User: The target is a Zn-ribbon domain-containing OB-fold protein from Halobacteriales.

Target sequence: MNDGHDEFLDALESGDGYYLECTDGHGSLPPRVVCPHCGDRDLTETALPDTGSIDSYTVVHVPTPAFADEAPYVTAVADFGPVRLTGRVLADEESVEIGDEVSASVGGADESRSVVFEPR

Starting binder: SNEFLELVDEIAKDLRKNGALIVDYRDKDGKKIRMTFKREDFDEDLSEEELKEEMEKIFEEFLEENN

Predicted starting complex, target first:
């Protein structure tokens, strides 16, 4: 409840998505207080780029027919420049390709909220 | 890194629920990997974090073998 992840999701949901930038330009995500690349403690909230590019993705299938409604789904790592985000891609697996441009938003509700990606 | 751990986290939760998953992974280096995870292949006593770590190790080993 008090971690920076909820604050990050609130901001992203409101259209004010951000990342933490150190003085050398390295990016990280809350609740970091120290840059994981160089140890800089001087971190500034900086606007998250409008789109990112898919670097990797996984299509997840469930082989048991009784539970097939929950799959297949796509989860991806997308490169937004200074930071990478991970989230579910809101698209059919057949339409997802490496290099695809996506925007980040928030899916789910309450405690189940997470980053999702929408194709551009 | 954290991106890889988050990917495994989503998959690990579904493995506990469904008992088995088939995973098709692709990345920008052109790797294309298909793996099957079965809950029965892991110790039932593993914590959520331990299950994630075991799945991550298997995934990383598979990536290394496939360059």
């Amino acid at each position: 409840m008090n971690d920076g992840h909820d604050e990050f999701l609130d901001a992203l949901e409101s259209g004010d998505g951000y990342y933490l930038e150190c003085t050398d330009g390295h990016g990280s995500l809350p609740p970091r207080v120290v840059c994981p690349h160089c140890g800089d403690r001087d971190l500034t909230e900086t606007a998250l780029p409008d789109t990112g590019s898919i670097d990797s993705y996984t299509v997840v299938h469930v082989p048991t027919p009784a539970f097939a409604d929950e799959a297949p789904y796509v989860t991806a790592v997308a490169d937004f420049g200074p930071v990478r985000l991970t989230g579910r891609v809101l698209a059919d697996e057949e339409s997802v390709e490496i290099g695809d441009e996506v925007s980040a938003s928030v899916g789910g509700a309450d405690e189940s909220r997470s980053v999702v990606f929408e194709p551009r | 890194s954290n991106e890889f751990l988050e990917l495994v986290d989503e998959i690990a939760k579904d493995l506990r629920k469904n008992g088995a998953l088939i995973v098709d992974y692709r990345d920008k280096d052109g790797k294309k990997i298909r793996m099957t995870f079965k809950r029965e292949d892991f110790d039932e006593d593993l914590s959520e974090e331990e299950l994630k770590e075991e799945m991550e190790k298997i995934f990383e080993e598979f990536l290394e073998e496939n360059n």

All structures and binding outcomes discussed here are computed, not measured.

What happens with glycine in place of the binder's Ile11 and asparagine in place of its Tyr25?

Model: Ile11, in the first helix, rests against target Val60, and Tyr25, in the first strand, against target Ser56. The variant is predicted to bind worse. Gly11 only grazes target Tyr73, while Asn25 hydrogen-bonds to target Thr58 and the Tyr57 backbone. Lost packing may outweigh these bonds, and glycine may loosen the helix, but neither edit is isolated.

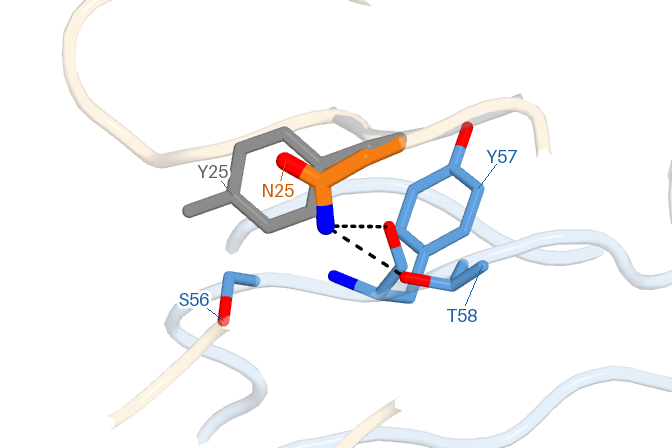
Asparagine in place of Tyr25, with the old side chain gray, the new one orange and target Ser56, Tyr57 and Thr58 blue. Each close-up shows one of several predicted models, with close polar atoms joined by dashes; the discussion ignores those that don't recur across predictions.

User: What about arginine in place of Lys17?

Model: This first-helix lysine lies against target Glu70 in a salt bridge. The variant ranks about level with the parent sequence, which stays. Arginine keeps the bridge, so either positive side chain seems to serve.

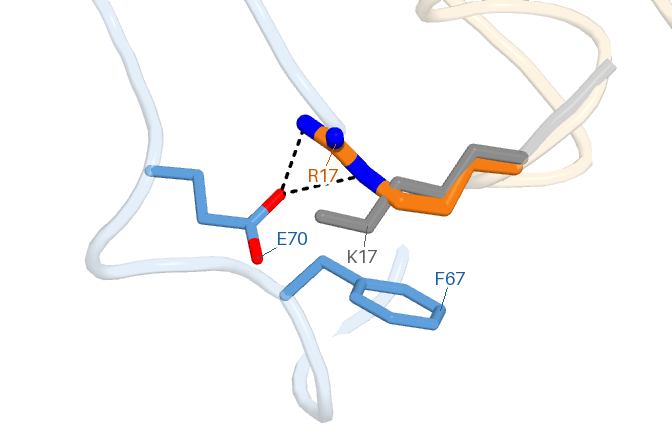
Arginine in place of Lys17, with target Phe67 and Glu70.

User: And glutamate in place of Phe62?

Model: Phe62, in the binder's second helix, has no lasting target contact. The modelled interface improves, and this variant becomes the parent sequence. Glu62 makes no lasting contact either. Binder Tyr25 now also meets target Thr58, but the contacts offer no direct explanation.

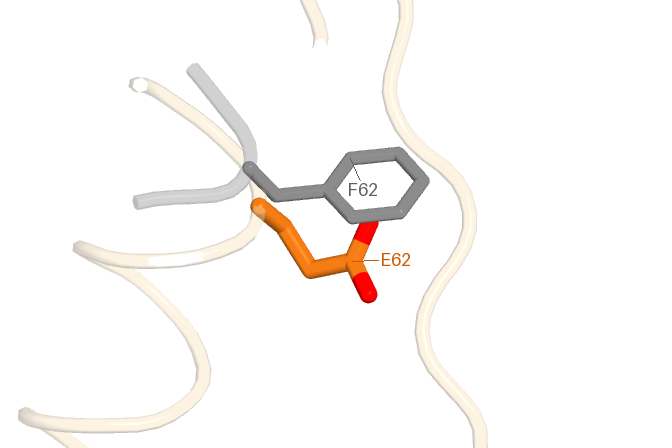
Glutamate in place of Phe62, with no target residue near enough to draw.

User: How does leucine in place of Asp27 fare?

Model: Asp27 ends the first strand, against target Ser56. The edit is expected to hurt. Leu27 only brushes target Ile98, and although binder Ile22 gains contact with target Pro63, binder Lys28 loses its backbone hydrogen bond and packing with target Asp55. A hydrophobic residue may unsettle this polar end of the strand pairing.

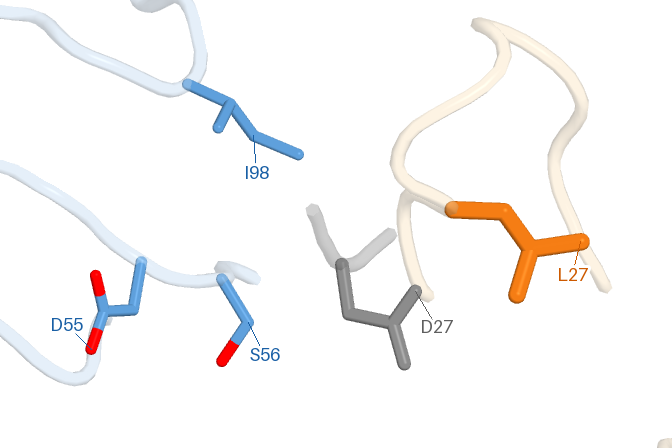
Leucine in place of Asp27, with target Asp55, Ser56 and Ile98.

User: What about methionine in place of Ile11, with phenylalanine in place of Asp24?

Model: In the parent sequence, Ile11 now just skims target Val60 and Tyr73. Asp24, in the strand, pairs with the backbone of target Val59 and hydrogen-bonds to target His61. Predicted binding is about unchanged. Met11 settles against Val60, while Phe24 keeps the backbone bond and leans on His61, which loses its packing with binder Ile22. Gains and losses may cancel.

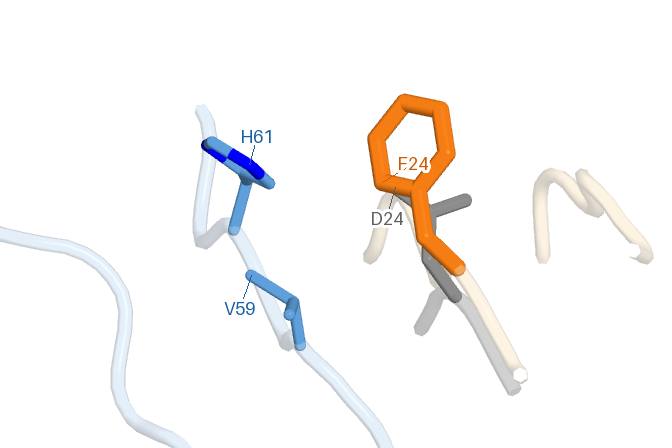
Phenylalanine in place of Asp24, with target Val59 and His61.

User: And isoleucine in place of Arg26?

Model: Arg26, also in the strand, lies against target Tyr57 and pairs with its backbone. By the score, the variant is comparable. Ile26 keeps both interactions and reaches target Ile98, perhaps offsetting losses that include the salt bridge from binder Lys28 to target Asp55.

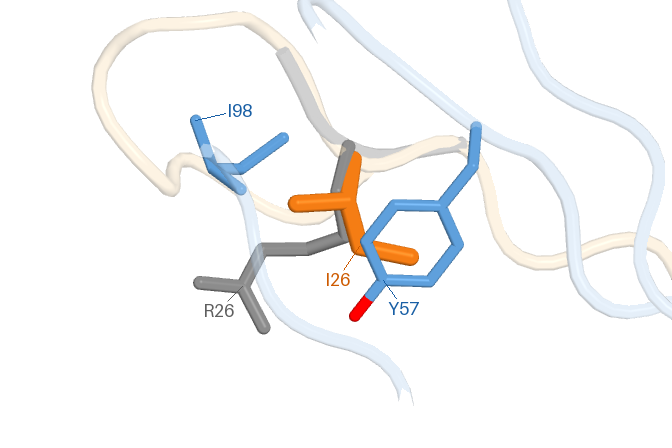
Isoleucine in place of Arg26, with target Tyr57 and Ile98.

User: What comes of leucine in place of Ile11 and glutamate in place of Asp24?

Model: Ile11 lightly touches target Val60 and Tyr73, and Asp24 bonds to target Val59 and His61. The modelled interface holds steady. Leu11 sits against Val60, and Glu24 keeps both bonds while resting on His61. These conservative edits probably preserve the same chemistry.

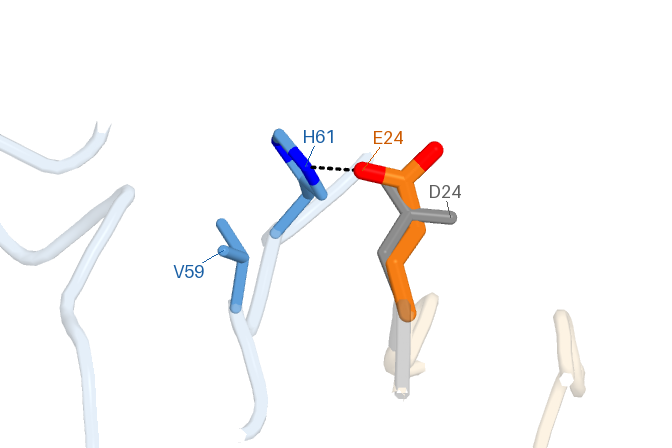
Glutamate in place of Asp24, with target Val59 and His61.

User: Isoleucine in place of Phe4?

Model: Phe4, early in the first helix, has no persistent target contact. The edit is expected to make little difference. Ile4 has none either, which may be why, although binder Glu6 gains a hydrogen bond to target Thr86.

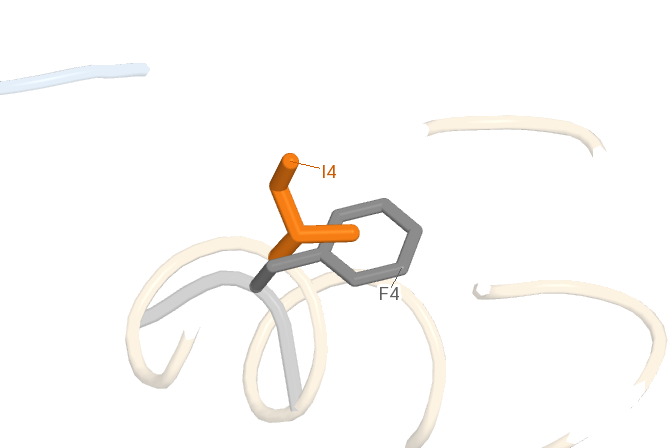
Isoleucine in place of Phe4, with the old binder overlaid on the new pose and no target residue near enough to draw.

User: How about leucine in place of Ile11, with phenylalanine in place of Tyr25?

Model: Ile11 grazes target Val60 and Tyr73, while Tyr25 covers target Ser56 and Thr58. This variant ranks about the same, so the parent sequence still carries only the Glu62 edit. Leu11 just reaches Val60, and Phe25 covers the same residues as tyrosine, suggesting the ring suffices in this setting.

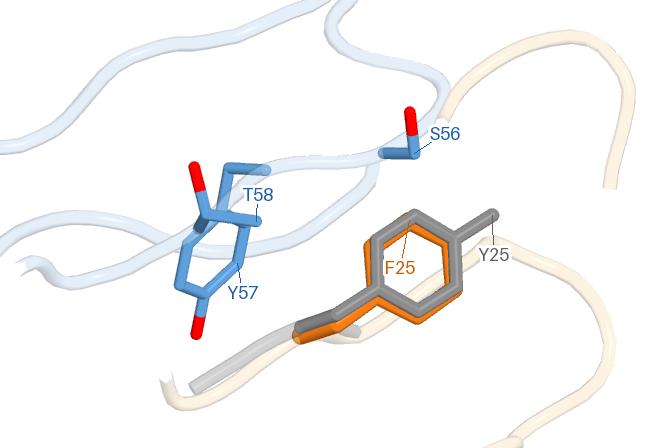
Phenylalanine in place of Tyr25, with target Ser56, Tyr57 and Thr58.

User: And valine in place of Ile22, with isoleucine in place of Asp27?

Model: Ile22, in the strand, pairs with the backbone of target His61 and packs against that residue. Asp27 touches target Ser56. The variant is inferior by the score. Val22 retains only the backbone bond, and Ile27 trades Ser56 for a faint touch on target Ile98. This echoes leucine at position 27, though the shorter valine may contribute.

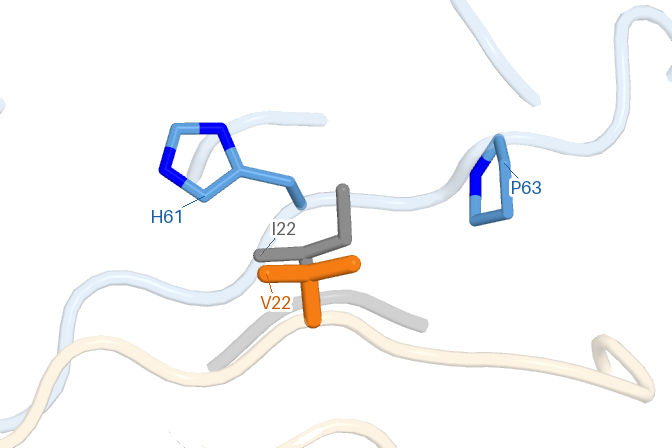
Valine in place of Ile22, with target His61 and Pro63.

User: What about methionine in place of Glu6 and tyrosine in place of Asn18?

Model: Both sit in the first helix. Glu6 hardly reaches target Thr86, while Asn18 contacts target Val62 and Phe67 and hydrogen-bonds through its backbone to target Thr64. The variant is predicted to bind far better and becomes the parent sequence. Met6 lies against target Val77 and Arg84, its backbone bonding to Thr86. Tyr18 keeps the asparagine's contacts and adds packing and a hydrogen bond with target Glu70. Flexible methionine plausibly suits the nonpolar surface at Val77, while tyrosine offers both a broad ring and a polar tip. Their contributions cannot be separated.

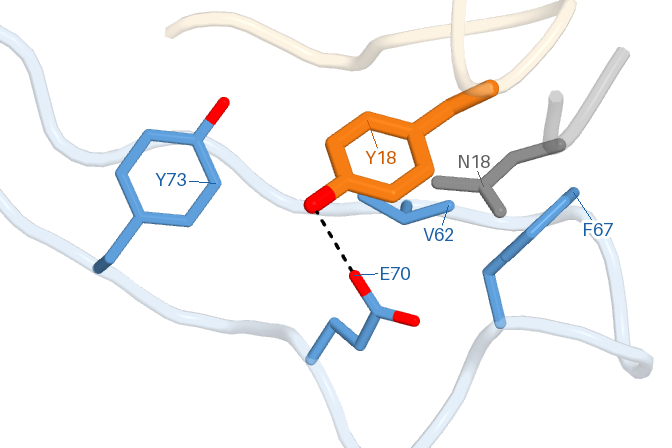
Tyrosine in place of Asn18, with target Val62, Phe67, Glu70 and Tyr73.

User: What follows from alanine in place of Glu3 and phenylalanine in place of Tyr25?

Model: Glu3, in the first helix, forms a salt bridge with target Arg84 and touches target Ser56, though it sits near the like charge of target Asp55. Tyr25 covers target Ser56 and Thr58. The modelled interface deteriorates. Ala3 meets target Val77, and Phe25 only skims target Tyr57 and Thr58. The lost bridge and looser ring packing could each matter.

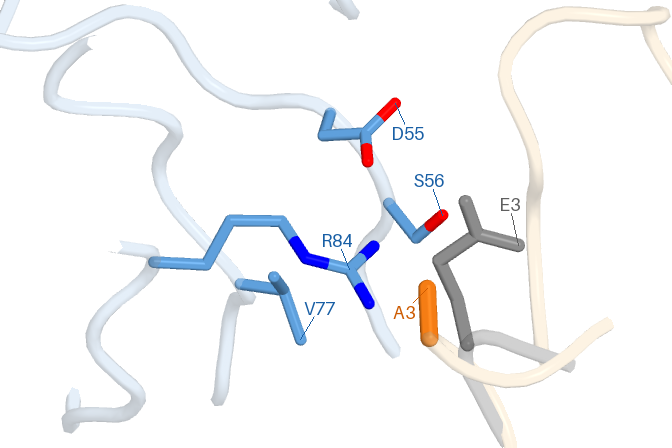
Alanine in place of Glu3, with target Asp55, Ser56, Val77 and Arg84.

User: And histidine in place of Leu21, with tyrosine in place of Ile22?

Model: In the strand, Leu21 rests on target Val60, and Ile22 on target His61 and Pro63. The variant ranks worse. His21 shifts to target Val62, Tyr22 holds His61 but not Pro63, and binder Ala20 also leaves Pro63. This largely nonpolar patch may prefer the aliphatic pair.

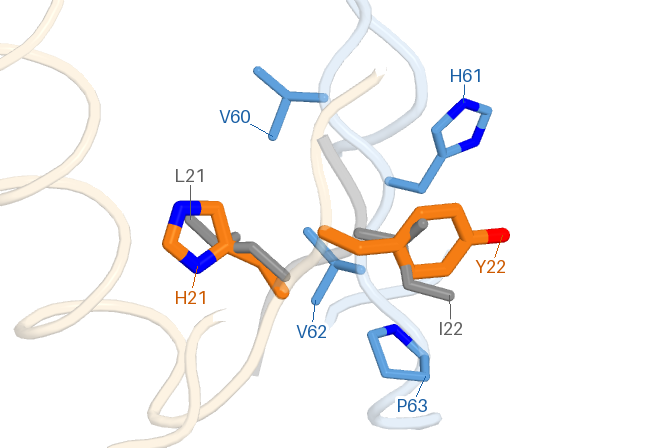
Histidine in place of Leu21 and tyrosine in place of Ile22, with target Val60, His61, Val62 and Pro63.

User: What does arginine in place of Lys17 do in this parent sequence?

Model: Lys17 still forms its salt bridge with target Glu70. The edit is expected neither to help nor to hurt. Arg17 makes the same bridge, again suggesting that charge matters more than shape.

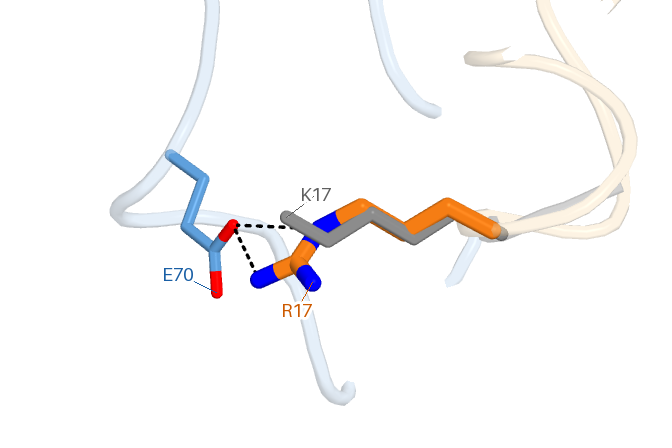
Arginine in place of Lys17, with target Glu70.

User: How about valine in place of Tyr25 and tyrosine in place of Lys28?

Model: Tyr25 lies over target Ser56 and Thr58. Lys28, in the loop after the strand, holds target Asp55 through a backbone bond, packing and a salt bridge. This variant is predicted to bind worse. Val25 scarcely reaches target Tyr57 and Thr58, while Tyr28 hydrogen-bonds to Asp55 and meets target Ile98. Those contacts probably cannot replace the ring at 25, the charge at 28, or both.

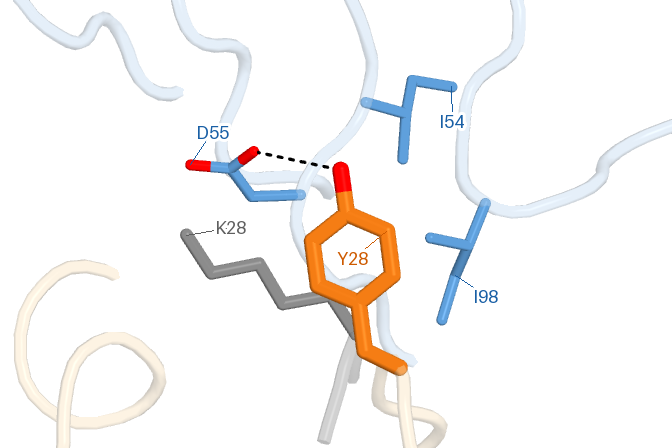
Tyrosine in place of Lys28, with target Ile54, Asp55 and Ile98.

User: And tyrosine in place of Asp24, with glycine in place of Arg26?

Model: Asp24 and Arg26 pair with the backbones of target Val59 and Tyr57, respectively. The variant ranks far worse. Both pairings vanish: Tyr24 moves onto target Ser56 and Thr58, and Gly26 only brushes target Asp55, Ser56 and Ile98. Binder Leu21 now pairs with target His61, and binder Lys17 loses its salt bridge. The strand appears to slip out of register. Glycine's flexibility is a plausible cause, though it is not tested alone.

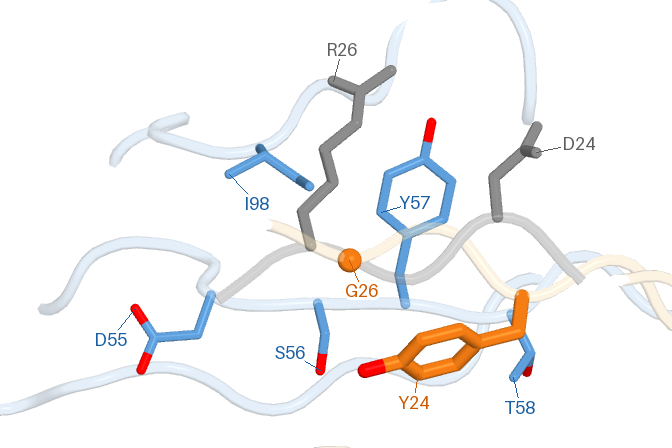
Tyrosine in place of Asp24 and glycine in place of Arg26, with the old binder overlaid on the new pose beside target Asp55, Ser56, Tyr57, Thr58 and Ile98.

User: What about phenylalanine in place of Tyr25 and arginine in place of Asn66?

Model: Tyr25 contacts target Ser56 and Thr58, while Asn66, in the second helix, has no stable target contact. By the score, the variant is inferior. Phe25 keeps Ser56 but loses Thr58, and Arg66 gains no stable contact. The hydroxyl may help seat the ring, but phenylalanine is tolerated in an earlier variant, so the cause is uncertain.

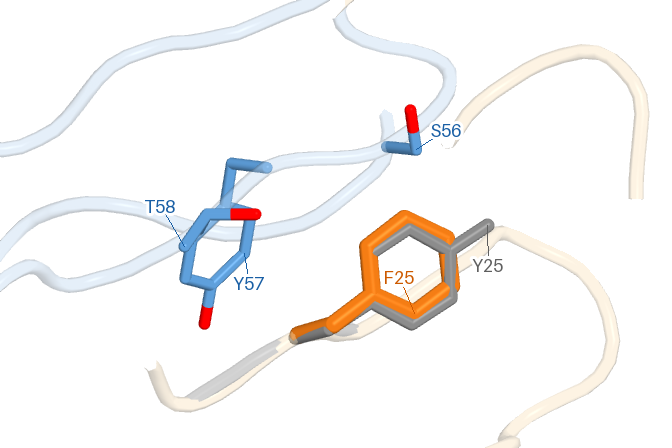
Phenylalanine in place of Tyr25, with target Ser56, Tyr57 and Thr58.

User: Which design ranks best overall?

Model: The one with methionine in place of Glu6, tyrosine in place of Asn18 and glutamate in place of Phe62. It is predicted to bind far better than the starting binder, and its interface is modelled with confidence.

Final binder: SNEFLMLVDEIAKDLRKYGALIVDYRDKDGKKIRMTFKREDFDEDLSEEELKEEMEKIFEEELEENN

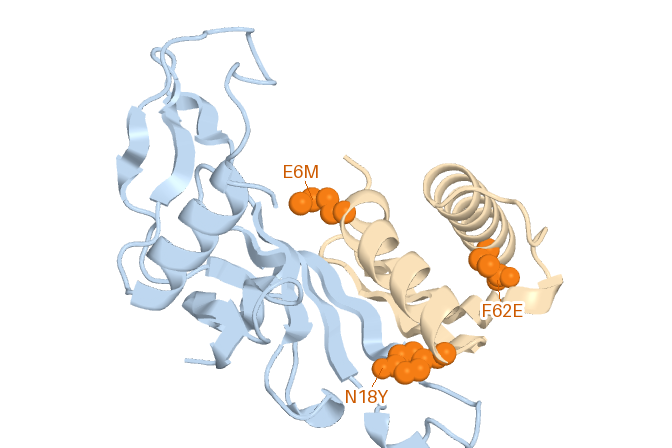
The final complex, with the target pale blue, the binder pale orange and side chains that differ from the start as orange spheres.

User: What does this target want from a binder?

Model: The predictions favor a strand whose backbone, at binder positions 22, 24, 26 and 28, pairs with target His61, Val59, Tyr57 and Asp55. Along it, they favor aliphatic residues at 21 and 22, an aromatic ring at 25, most safely tyrosine, aspartate at 27 and lysine at 28. Position 24 tolerates phenylalanine or glutamate, and 26 tolerates isoleucine, with their backbone bonds intact.

On the binder's first helix, they favor methionine at 6 against target Val77 together with tyrosine at 18 against target Val62, Phe67 and Glu70. Glutamate at 3 and a positive residue at 17 complement target Arg84 and Glu70, respectively. Away from the interface, glutamate at binder position 62 is favored for unclear reasons.

The predictions argue against a branched hydrophobic residue at 27. On evidence from paired edits only, they also disfavor glycine at 11 or 26, small residues at 25, rings at 21 and 22, and removing the charges at 3 or 28.